Side-chain substitutions in a minibinder against a winged helix protein

Target, a winged helix DNA-binding protein from Pseudomonadota: MDEIDGPARQITFGALFREPYSHYLGWLYARLQERGFPDIRVAHSAVVRTIDAEKGSRVTTLAERAGMTKQSMAYLVDSLIDLDYLEIVPDPKDKRAKLARLTRRGRKLMATAAALGAEYEALLAGRIGADKMAELRRLLTRVATALPDWKPGE

Starting binder, 92 residues: SEIDEEIEDIIEVAEDILERLVAVIIALADAIQLYRELEENGDDDDTELELFYVRSDIRFYIQQITILTEQLPIVLKFLRRRLRERREEEEQ

Modelled complex:
């Protein structure tokens, strides 16, 4: 008996996030490569989506945000430094610590990614309707700002 | 030495990437097989929902493979650099 409890016969909540996000991620990085950043890769998204664009971030903070080990994140950060998207600077609040910070090229990458994000939203608006896309953005913003605290093992 | 320890750390990261890559490739193959079996069994509403999930899994696994295959050369670049540095130290 294939009985489904609760909303399991509908597309699950997790799949509703995963499928559009995966499509967006692939689309975004392909477009970035076409628009002047041919050396950026989808693997670099772990840094791009977690870095503080204005102040920079410590590698340990990036690793925590991305759910990666510190070592794996360090290699991605070093790759982006080699490609001139990031630089290491002293943390102004603690000169013994270092921040990975966007270079001028890194800031151009981030600005282009933001513009492409707006283009992607426009594509979705054309498919589901502009009013529905605007409401979706509003609700996702509310969800993102209302996330409950949790820790593994709680 | 510090270089030897760094080389072993890099190798461990590369091995982890490869293990995850193999696991995702197996999951992808299983998902593709399931997709084919579902296509053969019809197109009622329950089958269409299952096909959506399996297609979603397939797309996700392909993207994970892409990410892992992009990470590995990055890690291997650092391994090659450290091996070269160790060789140069031994020649001094």
């Amino acid at each position: 008996m294939d009985e489904i409890d609760g909303p399991a016969r509908q597309i699950t909540f997790g799949a509703l996030f995963r499928e559009p996000y995966s499509h967006y991620l692939g689309w975004l990085y392909a477009r970035l490569q076409e628009r002047g950043f041919p050396d950026i890769r989808v693997a670099h998204s772990a840094v791009v989506r977690t870095i503080d664009a204005e102040k920079g971030s410590r590698v340990t903070t990036l690793a925590e945000r991305a759910g990666m080990t510190k070592q794996s994140m360090a290699y991605l950060v070093d790759s982006l430094i080699d490609l001139d998207y990031l630089e290491i600077v002293p943390d102004p609040k603690d000169k013994r610590a270092k921040l990975a910070r966007l270079t001028r090229r890194g800031r151009k990458l981030m600005a282009t990614a933001a513009a492409l994000g707006a283009e992607y939203e426009a594509l979705l608006a054309g498919r589901i309707g502009a009013d529905k896309m605007a409401e979706l953005r509003r609700l996702l913003t509310r969800v993102a700002t209302a996330l409950p605290d949790w820790k593994p093992g709680e | 030495s510090e270089i030897d320890e760094e080389i072993e750390d890099i190798i461990e990261v590369a091995e982890d990437i490869l293990e995850r890559l193999v696991a995702v490739i197996i999951a992808l193959a299983d998902a593709i097989q399931l997709y084919r079996e579902l296509e053969e069994n019809g197109d009622d509403d329950d089958t269409e929902l299952e096909l959506f999930y399996v297609r979603s899994d397939i797309r996700f696994y392909i993207q994970q493979i892409t990410i892992l295959t992009e990470q590995l050369p990055i890690v291997l670049k650092f391994l090659r650099r450290r091996l070269r540095e160790r060789r140069e130290e031994e020649e001094q």

The site ran from target Arg9–Thr12, past Arg18, Glu19 and Ser22, over Arg41–Ala43, to the helix bearing Tyr75 and Asp82. The binder's second helix made most of the contacts, while its first reached target Gln71 and Tyr75. All structures and binding effects here came from prediction, not laboratory measurement.

Substitutions and their positions refer to the binder; target residues are labelled as such. The starting design served as the first lead.

Step 1. R59D/F60W/F78N replaced a salt bridge to target Glu19 and phenylalanines lying against target Arg18 and Tyr75/Asp78. As a result, predicted affinity fell sharply. No reliable pose emerged; an aspartate facing target Glu19 may have turned attraction into repulsion.

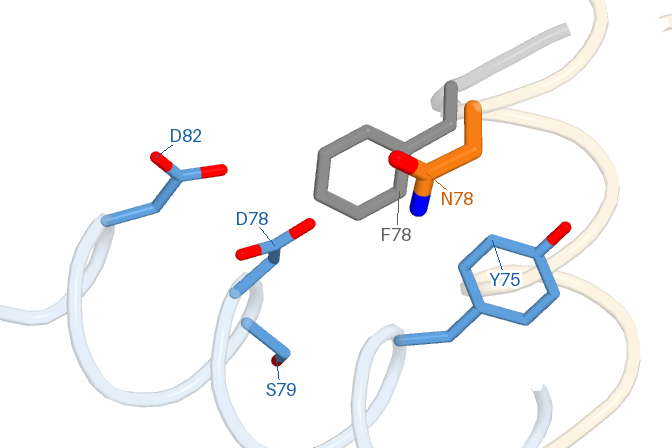
F78N near target Tyr75 and Asp78, with the old side chain gray, the new one orange and target residues blue. Dashes in these pictures mark polar contacts in a single prediction; the text goes by what most predictions agree on, which may be fewer bonds.

Step 2. D9Q/I10L/F60L changed Asp9, which grazed target Gln71 and Tyr75, Ile10 against target Tyr75, and Phe60 against target Arg18. The variant was flagged as probably far looser than the current lead. Its placement was uncertain, but leucine lacks the flat ring that suits an arginine neighbor.

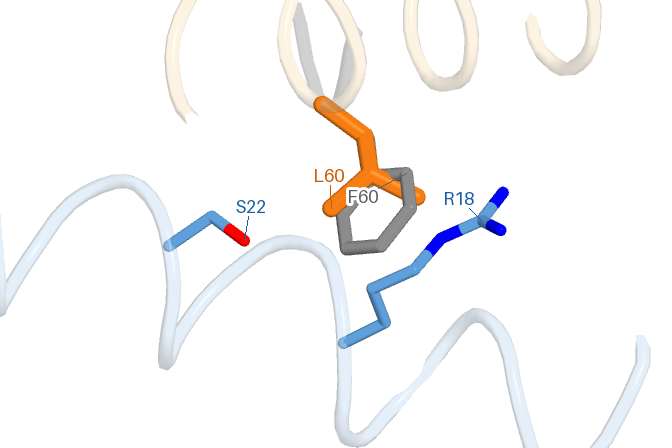
F60L near target Arg18 and Ser22.

Step 3. L49Y/F60E/F78Y altered residues resting on target Arg9, Arg18 and Tyr75/Asp78, respectively. The bottom line was poorer predicted binding. Tyr49 added a hydrogen bond to the target Gln10 backbone and Tyr78 reached target Ala74, but binder Ile10 left target Tyr75. Glu60 touched target Arg18 without forming a salt bridge, perhaps a poor exchange for the ring.

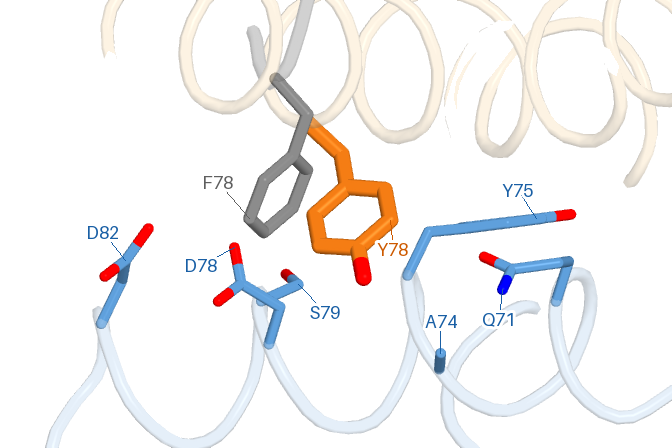
F78Y near target Ala74, Tyr75 and Asp78.

Step 4. V13M/Y53S/Q63G changed a valine against target Gln71 and Tyr75, a tyrosine hydrogen-bonded to the target Gln10 and Thr12 backbone, and a glutamine hydrogen-bonded to target Ser22. Modelled binding deteriorated greatly. No dependable complex formed, possibly because serine and glycine were too short to preserve those bonds.

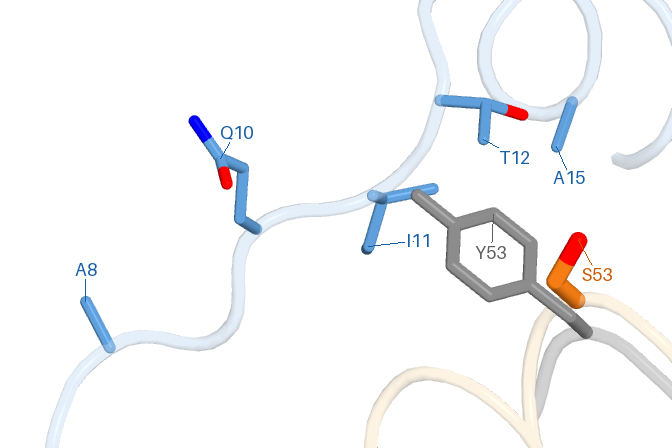
Y53S near target Gln10, Ile11 and Thr12.

Step 5. F52S/E70Q/F78Q replaced rings against target Ile11 and Tyr75/Asp78, plus a glutamate hydrogen-bonded to the target Val42 and Ala43 backbone. This made predicted binding weaker. Gln70 kept those bonds, but Ser52 lost steady contact and Gln78 held only target Tyr75. Reduced nonpolar packing was a plausible cause.

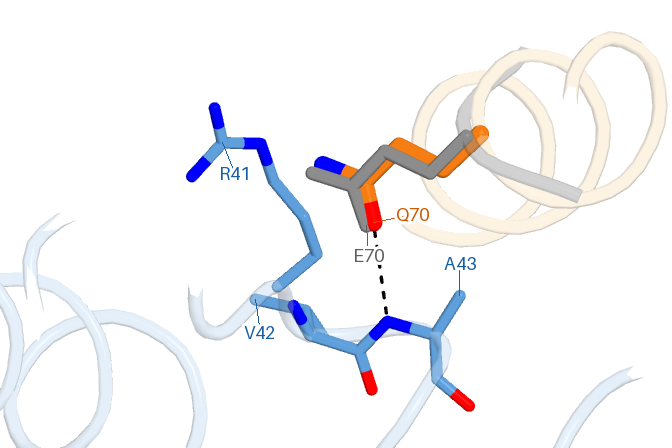
E70Q near target Arg41, Val42 and Ala43.

Step 6. D46S/R59L/I67F changed the salt-bridge partners of target Arg9 and Glu19, and an isoleucine against target Val42 and Ala43. With these in place, the binder was predicted to underperform the current lead badly. The pose was unresolved; losing the Glu19 pairing or crowding the nonpolar patch could have contributed.

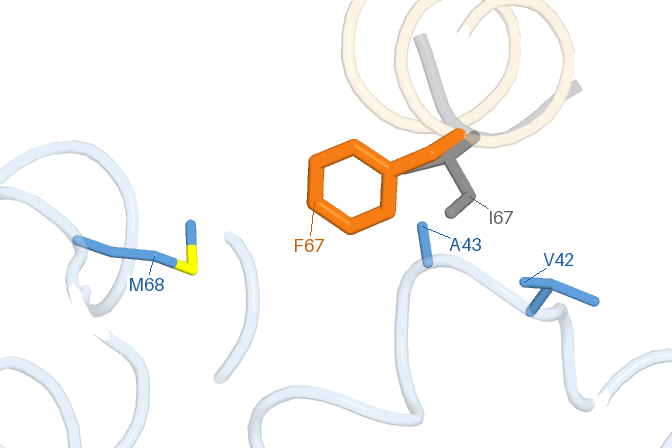
I67F near target Val42, Ala43 and Met68.

Step 7. S56D/I67F/E70M altered a serine hydrogen-bonded to target Arg18 and Glu19, and both residues engaging target Val42 and Ala43. Computed affinity consequently dropped steeply, with no credible pose. Methionine could not reproduce glutamate's hydrogen bonds, and Asp56 may have repelled target Glu19.

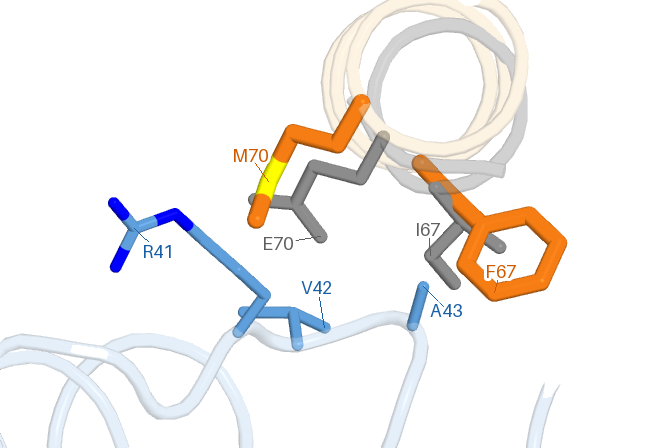
E70M and I67F near target Arg41–Ala43, with the variant laid onto the earlier design's pose.

Step 8. Q63M/E70F/F78I replaced the hydrogen-bond partners of target Ser22 and Val42/Ala43, and the ring against target Tyr75 and Asp78. The prediction flagged much looser binding than the current lead's. No trustworthy arrangement appeared, perhaps because two polar anchors had become nonpolar.

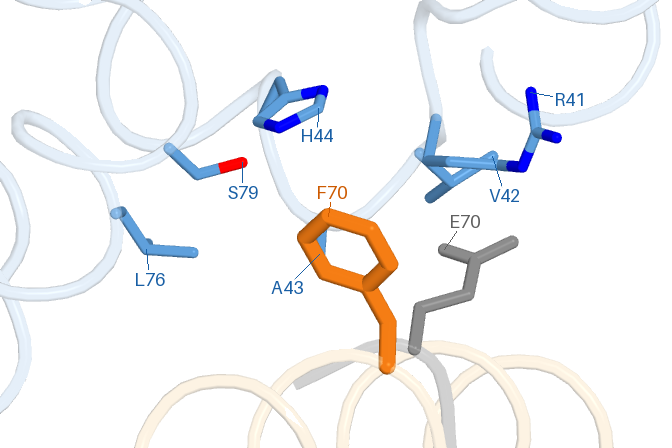
E70F near target Arg41, Val42 and Ala43.

Step 9. V13N/Q71V/V75R changed two valines against target Tyr75 and a glutamine skimming target Ala43, Met68 and Leu76. On balance, predicted binding was poorer. Arg75 gained a hydrogen bond to target Ser72, but Asn13 only brushed the tyrosine and Val71 remained peripheral. Thinner nonpolar cover on that ring may have outweighed the new bond.

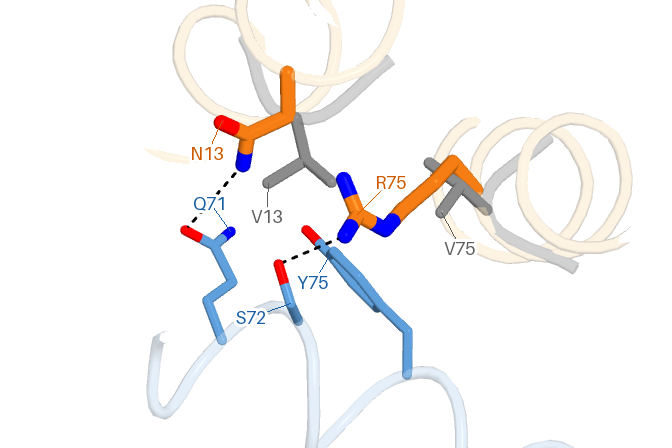
V13N and V75R near target Gln71, Ser72 and Tyr75.

Step 10. V13F/I67G/E70F altered the valine beside target Tyr75 and the pair engaging target Val42 and Ala43. Predicted binding worsened markedly, and the binder found no settled position. Glycine presumably left the nonpolar patch uncovered, while phenylalanine offered its backbone no hydrogen bonds.

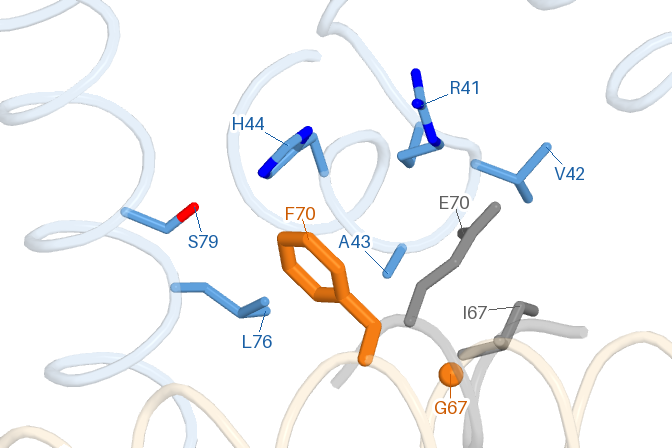
E70F and I67G near target Arg41, Val42 and Ala43.

Step 11. Y53E/E70R/R81M changed the backbone partners of target Gln10/Thr12 and Val42/Ala43, plus an arginine grazing target Asp82. This made modelled binding far weaker. No convincing pose was obtained; Arg70 would have brought positive charge near target Arg41, a likely penalty.

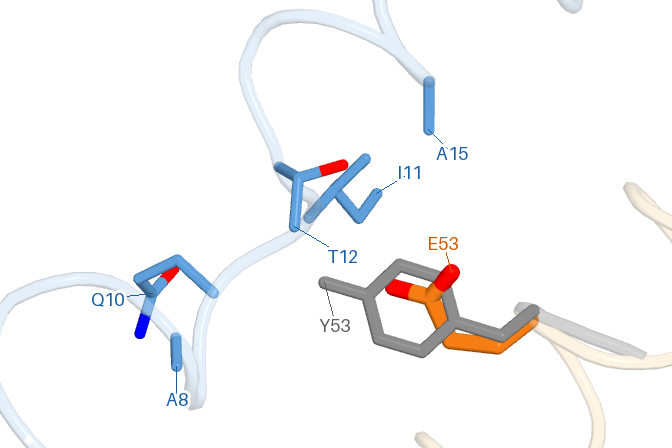
Y53E near target Gln10–Thr12, with the variant laid onto the earlier design's pose.

Step 12. I10G/D46S/Q71M replaced an isoleucine against target Tyr75, the salt bridge to target Arg9, and the glutamine skimming target Ala43, Met68 and Leu76. With these in place, the binder was predicted to outperform the current lead, and all three were carried forward. Gly10's backbone hydrogen-bonded to target Tyr75, Met71 settled against target Ala43 and Leu76, and Ser46 only grazed target Arg9. Methionine's flexible, nonpolar chain plausibly suited that patch, although its contribution was not isolated.

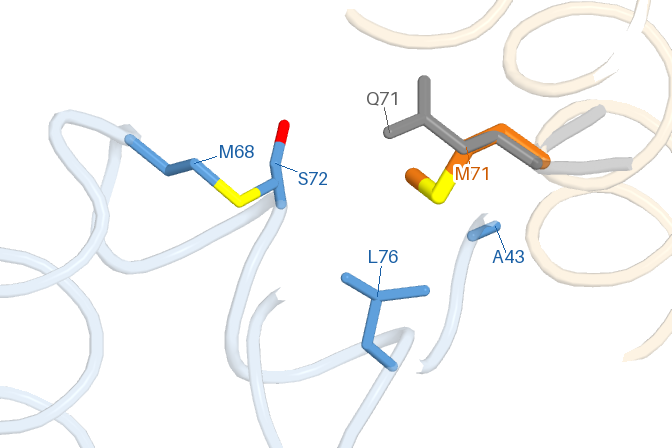
Q71M near target Ala43, Met68 and Leu76.

Step 13. V13L/E50Q/Y53N changed the valine against target Tyr75, a glutamate without steady contact, and the tyrosine bonded to the target Gln10 and Thr12 backbone. As a result, expected affinity decreased. Leu13 kept its packing and Gln50 stayed clear, while Asn53 barely reached the loop. Losing the loop hydrogen bonds in this combination probably mattered.

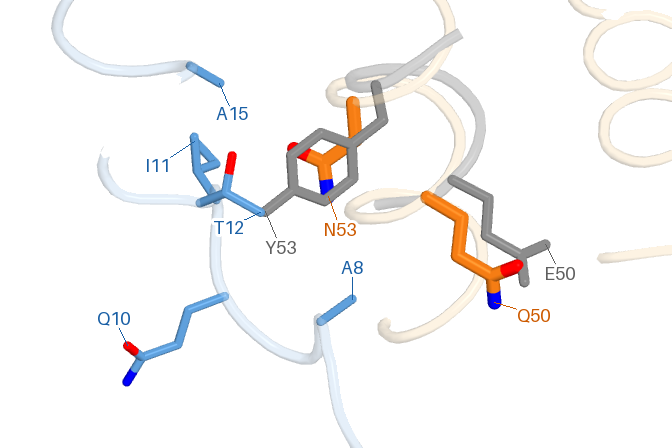
Y53N and E50Q near target Ala8 and Gln10–Thr12.

Step 14. L49A/Y53N/L79N altered a leucine against target Arg9–Ile11, that same tyrosine, and a leucine without steady contact. The variant was flagged as probably tighter than the current lead and replaced it, keeping all three substitutions. This time Asn53 made both backbone bonds. Ala49 still met target Gln10 and Ile11, Asn79 brushed target Tyr75, and binder Phe52 and Phe78 widened their contacts. Shrinking position 49 may have let the loop approach the shorter asparagine.

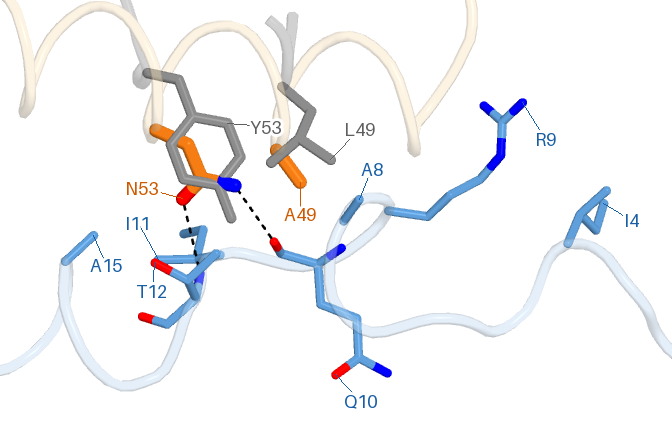
Y53N and L49A near target Arg9–Thr12.

Step 15. E50S/V75A/R81M changed a glutamate grazing target Ala8, a valine against target Tyr75, and an arginine now salt-bridged to target Asp82. The bottom line was much poorer predicted binding. Ser50 and Met81 had no lasting contact, and Ala75 scarcely reached the ring. Lost charge pairing and packing probably acted together.

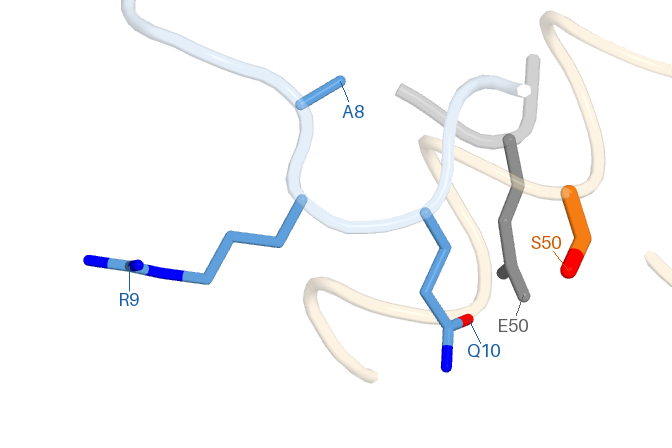
E50S near target Ala8, Arg9 and Gln10.

Step 16. F52I/I74V/K77L replaced a ring spanning target Ile11, Ala15 and Glu19, an isoleucine against target Tyr75 and Ser79, and a salt bridge to target Asp82. Computed binding deteriorated. Val74 kept both partners, but Ile52 held only target Ile11 and Leu77 disengaged, suggesting that reach and charge mattered.

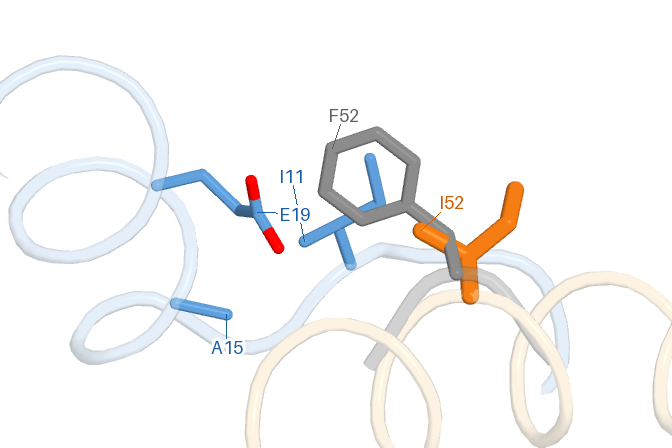
F52I near target Ile11, Ala15 and Glu19.

Step 17. D9E/E70R/V75A changed an aspartate grazing target Gln71 and Tyr75, the glutamate bonded to the target Val42 and Ala43 backbone, and the valine against target Tyr75. This made predicted binding much weaker, leaving the pose undetermined. Arginine at 70 probably could not accept the backbone's hydrogen bonds.

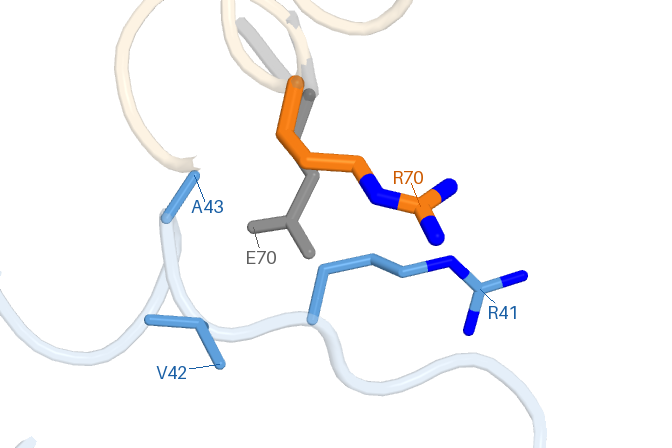
E70R near target Arg41, Val42 and Ala43.

Step 18. E6R/R59K/N79E altered two residues brushing target Tyr75 and the arginine that both rested on and salt-bridged target Glu19. With these in place, the binder was predicted to underperform the current lead. Arg6 remained marginal, Glu79 hydrogen-bonded to target Tyr75, and Lys59 kept the bridge but lost the packing. Arginine's broader tip may have fitted better.

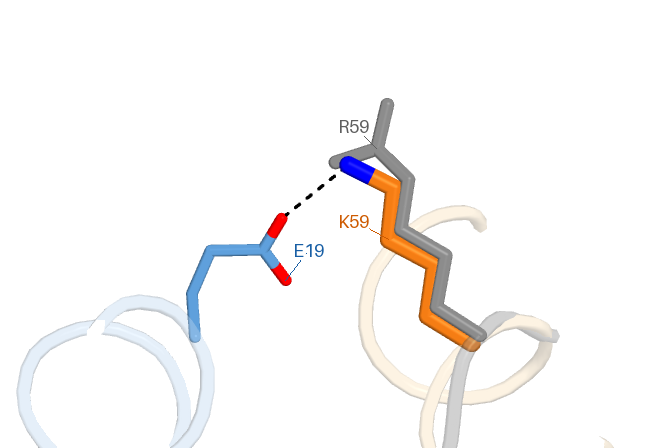
R59K near target Glu19.

The best design was that of step 14, carrying I10G/D46S/L49A/Y53N/Q71M/L79N. It had a confidently modelled interface and was predicted to bind far better than the start.

Final binder: SEIDEEIEDGIEVAEDILERLVAVIIALADAIQLYRELEENGDDDSTEAELFNVRSDIRFYIQQITILTEMLPIVLKFNRRRLRERREEEEQ

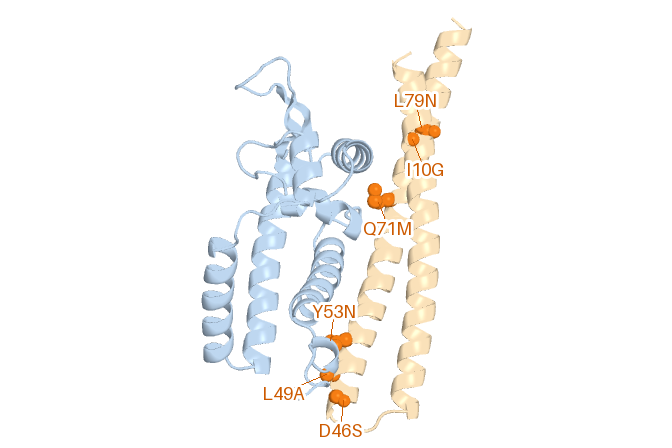
The final complex, with the target pale blue, the binder pale orange and side chains differing from the start as orange spheres.

Because substitutions always came in groups, preferences at single positions remained inferences. The predictions favored polar binder anchors: Asn53, accompanied by a small Ala49, for the target Gln10–Thr12 backbone; Ser56 for target Arg18 and Glu19; Gln63 for target Ser22; and Glu70 for the target Val42–Ala43 backbone. They also favored complementary charges, with binder Asp57 facing target Arg18, Arg59 facing target Glu19, and Lys77 and Arg81 facing target Asp82.

For packing, they favored phenylalanines at binder positions 52, 60 and 78, Ile67 on target Val42 and Ala43, and Met71 by target Met68 and Leu76. Target Tyr75 was best surrounded by binder Val13, Ile74, Val75 and Phe78, with Gly10 offering its backbone. The predictions disfavored combinations that put like charges together, made polar anchors nonpolar or trimmed these packing residues, although the salt bridge to target Arg9 appeared dispensable.